A single tryptophan stood out among the isoleucines and acidic residues of the largely helical binding site on the target, a Mor transcription activator domain-containing protein from Geobacteraceae. No binder was made or assayed; all structures and binding effects were predicted.

Target sequence: MPKQSTTLTEIREHILEDLVKEIGMPRAEANSIAFCVVGTIRKKWGGCEGIYIPNSDQLEERDWKMWEMFNGSNYDEVGQAFELTGRQVRNRIRIIRPIAEKRDQAGLFDSYLAEAG

Starting minibinder: HNKSKEEIIEEILSAIAEILARPLRRWLRRNGADSKMIRKAIKVLLKILKKIRKILEKAAKNQ

Structure prediction before any mutation:
């Protein structure tokens, strides 16, 4: 049975597991650090010759900042802040939106469940 | 000049170490970690880097 795992996914999972299991860091905090690491690797070395680093699948820290600034229509404003054209922003938001909205929904459920306790 | 695979791997490992060390140190300080926990955290960081080096070497070999 084939399992598909990218190099960045393996890196993220190891960081997350060791921070939680060995250090005792809360999973949410450890996960944030792990995503920051792989986001930086993807940004700086994505598509690099000689080592396959996927340049998609995971949101980078920059992507999250773009999503926070984006109001639904301010493509040019976001583009100026992040040195992208309006078209590049539009294409990137198309990738970001489904990932970010899924995690926003999951985060809301987790917070609600914790309060209901 | 094109960088060698080994140079790229070292650059990535250096970046990972830098990115991990600061928030880990902050978390340890916030939680009042004693010297034993700090020493363990450093060993865990080195263990993480060793695992990641192997992953990157595998990725470079498969290219």
């Amino acid at each position: 049975m084939p399992k598909q795992s990218t190099t960045l996914t393996e890196i993220r999972e190891h960081i997350l597991e060791d921070l939680v299991k060995e250090i005792g860091m809360p999973r949410a905090e450890a996960n944030s650090i792990a995503f920051c690491v792989v986001g930086t690797i993807r940004k700086k070395w994505g598509g690099c010759e000689g080592i396959y680093i996927p340049n998609s699948d995971q949101l980078e820290e920059r992507d999250w900042k773009m999503w926070e600034m984006f109001n639904g229509s301010n493509y040019d404003e976001v583009g100026q802040a992040f040195e992208l054209t309006g078209r590049q922003v539009r294409n990137r938001i198309r990738i970001i939106r489904p990932i970010a909205e899924k995690r926003d929904q999951a985060g809301l459920f987790d917070s609600y469940l914790a309060e209901a306790g | 000049h094109n960088k060698s695979k080994e140079e790229i791997i070292e650059e990535i490992l250096s970046a990972i170490a830098e990115i991990l060390a600061r928030p880990l140190r902050r978390w340890l300080r916030r939680n009042g970690a004693d010297s034993k926990m700090i020493r363990k955290a450093i060993k865990v960081l080195l263990k993480i880097l060793k695992k990641i080096r192997k992953i990157l070497e595998k990725a470079a070999k498969n290219q």

The binder's first helix lay against target Ile33, Val37, Ile41 and Trp45, while its second ran past target Glu22, Asp18 and Glu10. Each round modified the working design, the best so far, and was judged against it.

## Round 1: Trp27Phe and Lys58Arg

For Trp27Phe with Lys58Arg, binding was expected to rise. Phe27 retained the tryptophan's contacts with target Ile23, Met25 and Pro26, losing only Gly24. Arg58 formed a salt bridge with target Glu10, whereas the lysine had no stable partner. Either change may have helped, and both entered the working design.

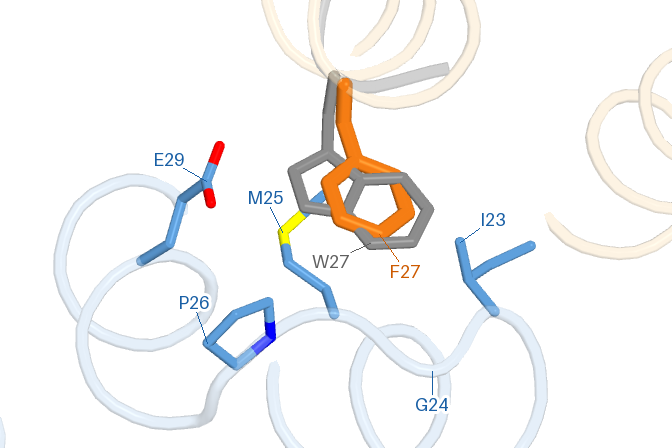
Trp27Phe beside target Ile23, Met25 and Pro26, with the old side chain gray, the new one orange and target residues blue. Only one of the repeated predictions is pictured each time, with dashes for its possible hydrogen bonds; the discussion ignores those that don't recur across predictions.

## Round 2: Leu56Phe and Gln63Leu

Introducing Leu56Phe and Gln63Leu decreased predicted affinity. Leu56 had only grazed the target, whereas Phe56 met its Thr7, Ile11, Ile41, Ile51 and Ile53. At the binder's terminus, Leu63 added target Ile51 and Tyr52 to Gly50. These richer contacts did not explain the decline, and the pair was discarded.

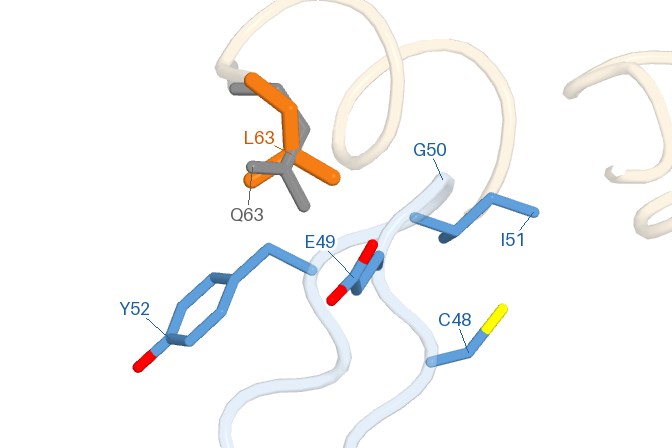
Gln63Leu near target Gly50, Ile51 and Tyr52.

## Round 3: Lys51Arg and Ile52Leu

Lys51Arg with Ile52Leu appeared to impair modelled binding. Arg51 preserved the lysine's interactions with target His14 and Asp18, but Leu52 held target Ile11 without Ile15. The binder shifted and lost its bridge to target Glu10. Isoleucine's shape may have suited this hydrophobic patch better; neither replacement was kept.

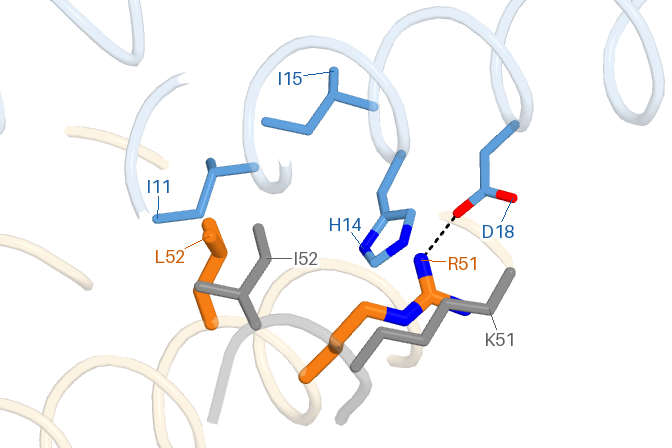
Lys51Arg and Ile52Leu with target Ile11, His14, Ile15 and Asp18.

## Round 4: Lys47Tyr and Ile55Lys

With Lys47Tyr and Ile55Lys, the design was predicted to bind far worse. Tyr47 gave up the salt bridge to target Glu22. Lys55 left target Thr7 and paired with Glu10, which binder Arg58 released as the pose moved. A lost charge pair and a charge beside target Ile11 were both plausible costs, and the variant was dropped.

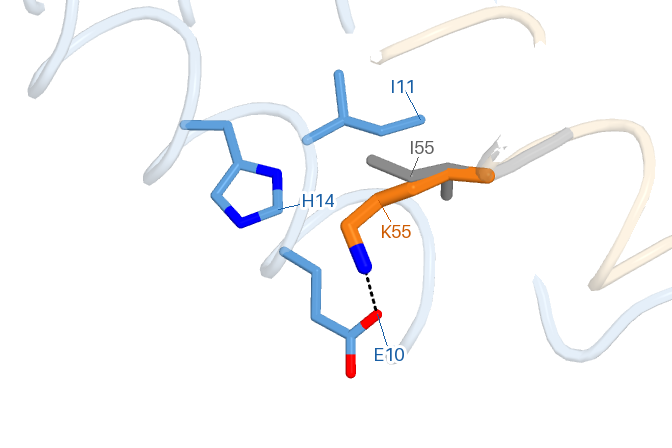
Ile55Lys near target Glu10 and Ile11, with the old binder superimposed on the new pose.

## Round 5: Lys47Arg and Lys51Arg

For Lys47Arg with Lys51Arg, binding was expected to fall. The arginines maintained the salt bridges to target Glu22 and Asp18, although the binder moved. The contacts offered no clear cause, and both lysines stayed.

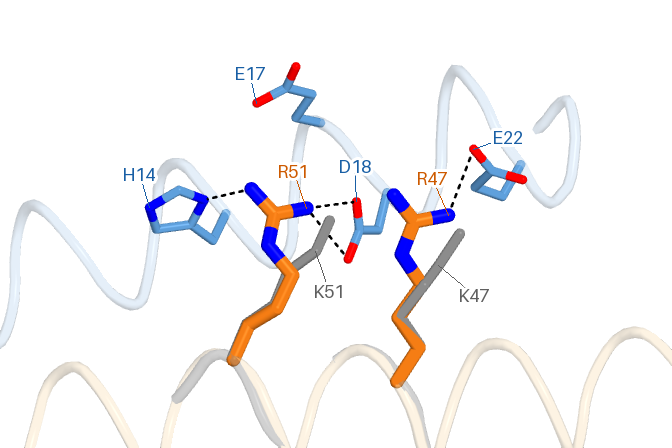
Lys47Arg and Lys51Arg near target His14, Asp18 and Glu22, with the old binder overlaid on the new pose.

## Round 6: Met37Arg and Arg58Glu

Introducing Met37Arg and Arg58Glu sharply decreased predicted affinity. Met37 had rested on target Ile23 and Arg58 had paired with target Glu10; neither successor found a lasting partner in the altered pose. Lost hydrophobic contact and repulsion between glutamates could each have contributed. Both replacements were rejected.

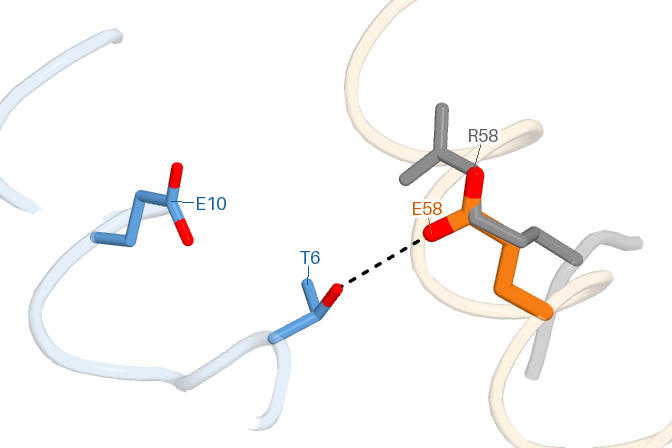
Arg58Glu with target Thr6 and Glu10.

## Round 7: Glu11His and Gln63Arg

Glu11His with Gln63Arg appeared to weaken computed binding. His11 lay against target Trp45 as the glutamate had, while Arg63 loosened the terminal contact with target Gly50. So small a difference left the result largely unexplained, and the working design stood.

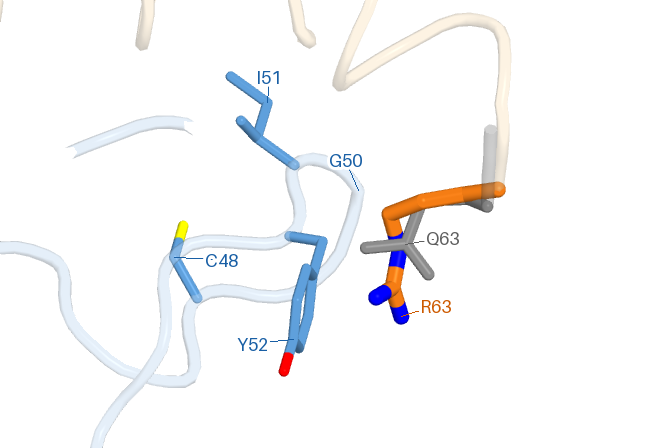
Gln63Arg beside target Cys48, Gly50, Ile51 and Tyr52.

## Round 8: Lys47Leu and Ile55Asn

As for Lys47Leu with Ile55Asn, predicted binding ended up much weaker. Leu47 could not bridge to target Glu22, and Asn55 kept target Ile11 but lost Thr7 and Glu10. As in round 4, removing one charge coincided with making position 55 polar, so the two likely penalties could not be separated. Neither change was retained.

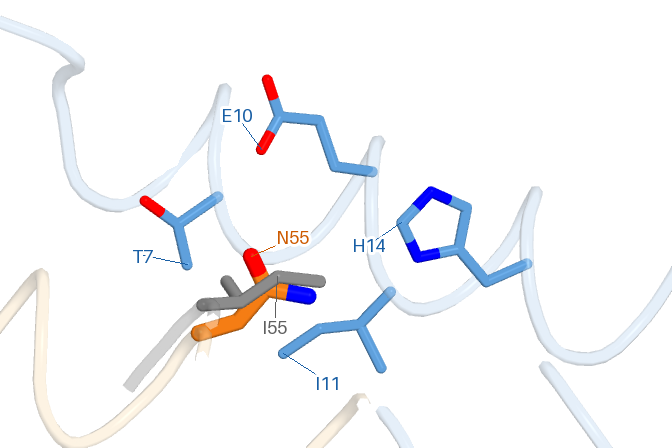
Ile55Asn with target Thr7, Glu10 and Ile11.

## Round 9: Arg30His and Ile48Val

For Arg30His with Ile48Val, the calculations anticipated a fall in binding. Histidine, shorter and mostly uncharged, lost the arginine's salt bridge to target Glu29, while Val48 still touched target Asp18. The missing bridge was the more visible explanation, although valine's smaller size may also have mattered. The pair was set aside.

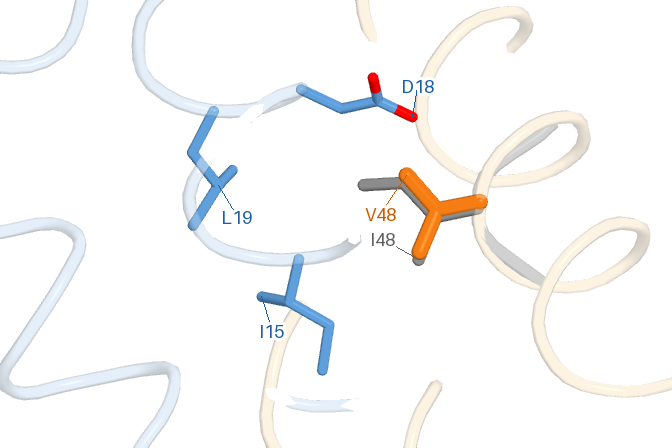
Ile48Val near target Ile15, Asp18 and Leu19.

## Round 10: Phe27Tyr and Ile52Phe

Introducing Phe27Tyr and Ile52Phe greatly reduced computed affinity. Both kept the earlier contacts, Tyr27 adding a hydrogen bond to the backbone of target Gly24 and Phe52 reaching target His14. Crowding or the cost of burying a hydroxyl might have outweighed these gains, but the contacts alone gave no reason. Neither was adopted.

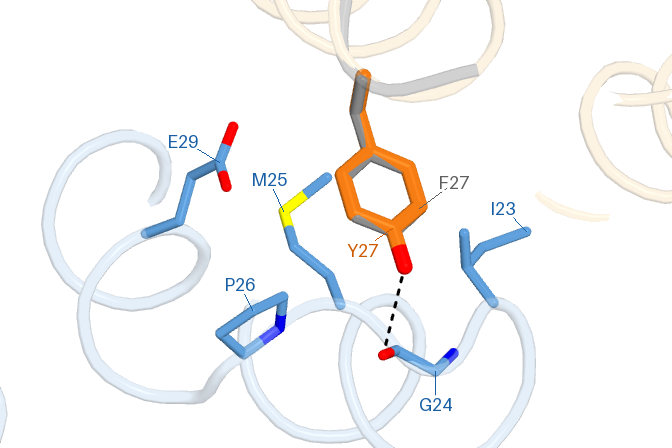
Phe27Tyr beside target Ile23, Gly24, Met25 and Pro26.

## Round 11: Leu24Phe and Ile55Phe

Leu24Phe with Ile55Phe appeared to impair predicted binding. Phe24 extended from target Ile23 to Leu19 and Met25, and Phe55 exchanged target Glu10 for Leu8. The binder moved, separating its Ile19 from target Val37 and its Lys51 from target His14. The larger rings may have disturbed the fit elsewhere, and they were not carried forward.

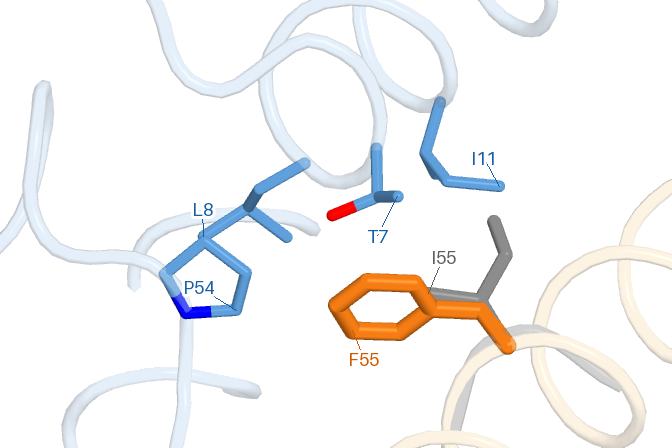
Ile55Phe near target Thr7, Leu8 and Ile11, with the old binder aligned to the new pose.

## Round 12: Pro23Arg and Leu56Gln

With Pro23Arg and Leu56Gln, modelled binding ended up far poorer. Arg23 stayed on target Ile33, and Gln56 traded glancing contacts with target Ile11 and Ile51 for Trp45. In the shifted pose, binder Ile19 and Met37 lost target Val37 and Ile23, respectively. Polar groups perhaps suited these nonpolar surroundings poorly, and both were discarded.

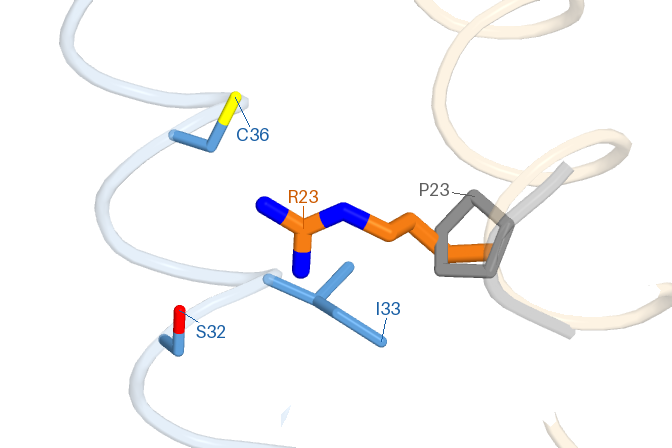
Pro23Arg with target Ser32, Ile33 and Cys36.

## Round 13: Pro23Gly and Ile48Leu

For Pro23Gly with Ile48Leu, binding was expected to rise. Ile48 had leaned on target Asp18, whereas Leu48 reached His14 and Ile15, plausibly better partners for a hydrocarbon. Gly23 only brushed target Met25 and the proline's partner, Ile33, but removing proline may have let the helix resettle. Binder Ile9, Ile12 and Leu24 gained target Trp45, Lys44 and Leu19, respectively, while binder Ala15 left Trp45 and Lys47 lost its bridge to Glu22. Both replacements joined the working design, their separate contributions unresolved.

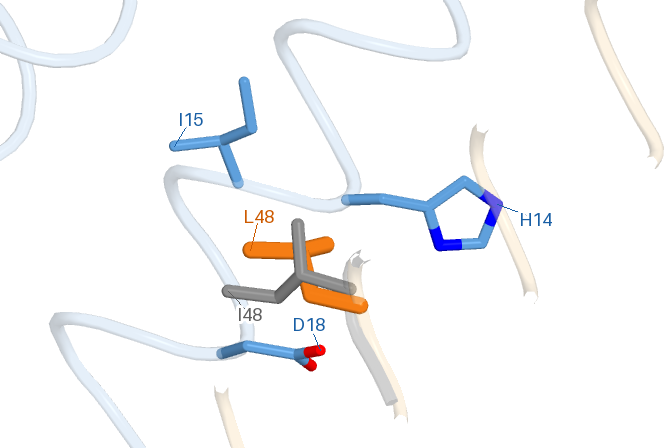
Ile48Leu near target His14, Ile15 and Asp18, with the old binder superimposed on the new pose.

## Round 14: Ala17Ile and Leu48Lys

Introducing Ala17Ile and Leu48Lys lowered predicted affinity substantially. Position 17 made no consistent contact before or after. Lys48 kept target His14 and Ile15 and bridged to Asp18, but the binder shifted, its Lys51 losing that acid and its Met37 losing target Ile23. The new charge may merely have displaced an existing pair while sitting on a hydrophobic patch. The variant was rejected.

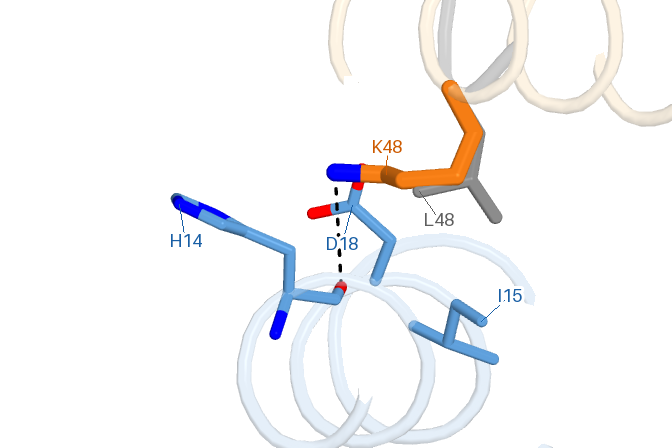
Leu48Lys near target His14, Ile15 and Asp18, with the old binder overlaid on the new pose.

## Round 15: Phe27Leu and Leu56Tyr

Phe27Leu with Leu56Tyr appeared to impair computed binding severely. Leu27 held target Met25 but lost Ile23 and Pro26. Leu56 had by then come to touch both target Ile11 and Trp45; Tyr56 kept only Trp45, from which binder Ile9 and Ala60 withdrew. Thinner packing at both ends probably outweighed the restored bridge from binder Lys47 to target Glu22. Neither change was kept.

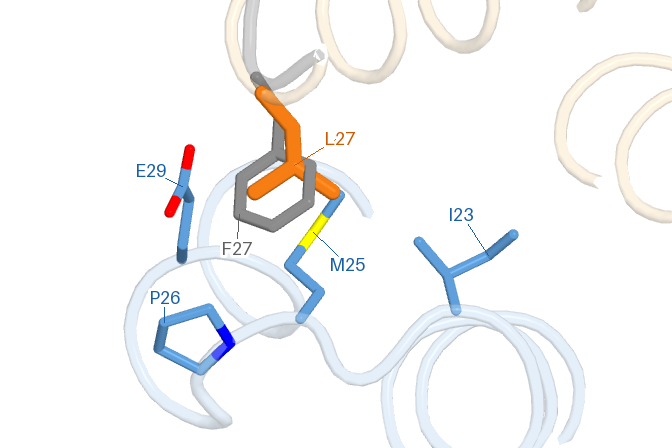
Phe27Leu near target Ile23, Met25 and Pro26, with the old binder aligned to the new pose.

## Round 16: Glu11Asp and Lys51Arg

As for Glu11Asp with Lys51Arg, the design was predicted to bind about as well as before. Asp11 turned a marginal contact with target Lys44 into a salt bridge, and Arg51 added a hydrogen bond to target His14 while keeping Asp18. The pose shifted, and the polar gains may have been offset by lost hydration. The working design was left unchanged.

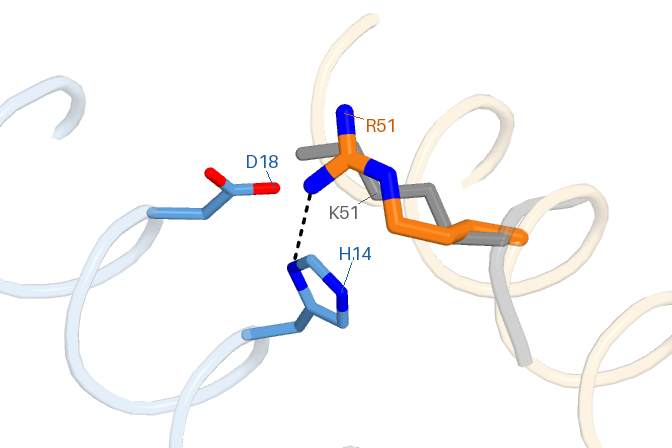
Lys51Arg with target His14 and Asp18.

## The resulting design

The best design came from round 13 and carried Pro23Gly, Trp27Phe, Ile48Leu and Lys58Arg. It was predicted to bind far better than the starting binder, with a confidently modelled interface.

Final sequence: HNKSKEEIIEEILSAIAEILARGLRRFLRRNGADSKMIRKAIKVLLKLLKKIRKILERAAKNQ

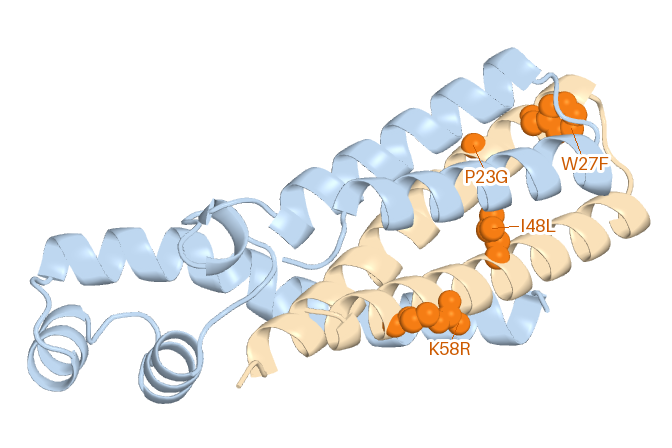
The whole final complex, with the target pale blue, the binder pale orange and side chains that differ from the start as orange spheres.

The predictions favored a continuous, mostly aliphatic binder face. On the first helix, Ile8, Ile9, Ile12, Ile16, Ile19 and Leu20 covered the target from Cys36 to Trp45, and Phe27 spanned target Ile23, Met25 and Pro26. Binder Leu24, Met37 and Val44 also gathered around target Ile23. On the second helix, Leu48, Ile52, Ile55 and Leu56 covered the patch around target Ile11 and Ile15.

At the rim, the predictions favored basic binder residues facing target acids, namely Arg30 at Glu29 and Lys51 at Asp18. Lys47 and Arg58 were retained, although their bridges were absent from the final interface. Because replacements came in pairs, preferences at single positions remained inferences. On that evidence, the changes to avoid were polar residues at binder positions 48, 55 and 56, aromatic rings at 24, 52, 55 and 56, and removal of the rim's positive charges, even where the new side chain offered additional contacts.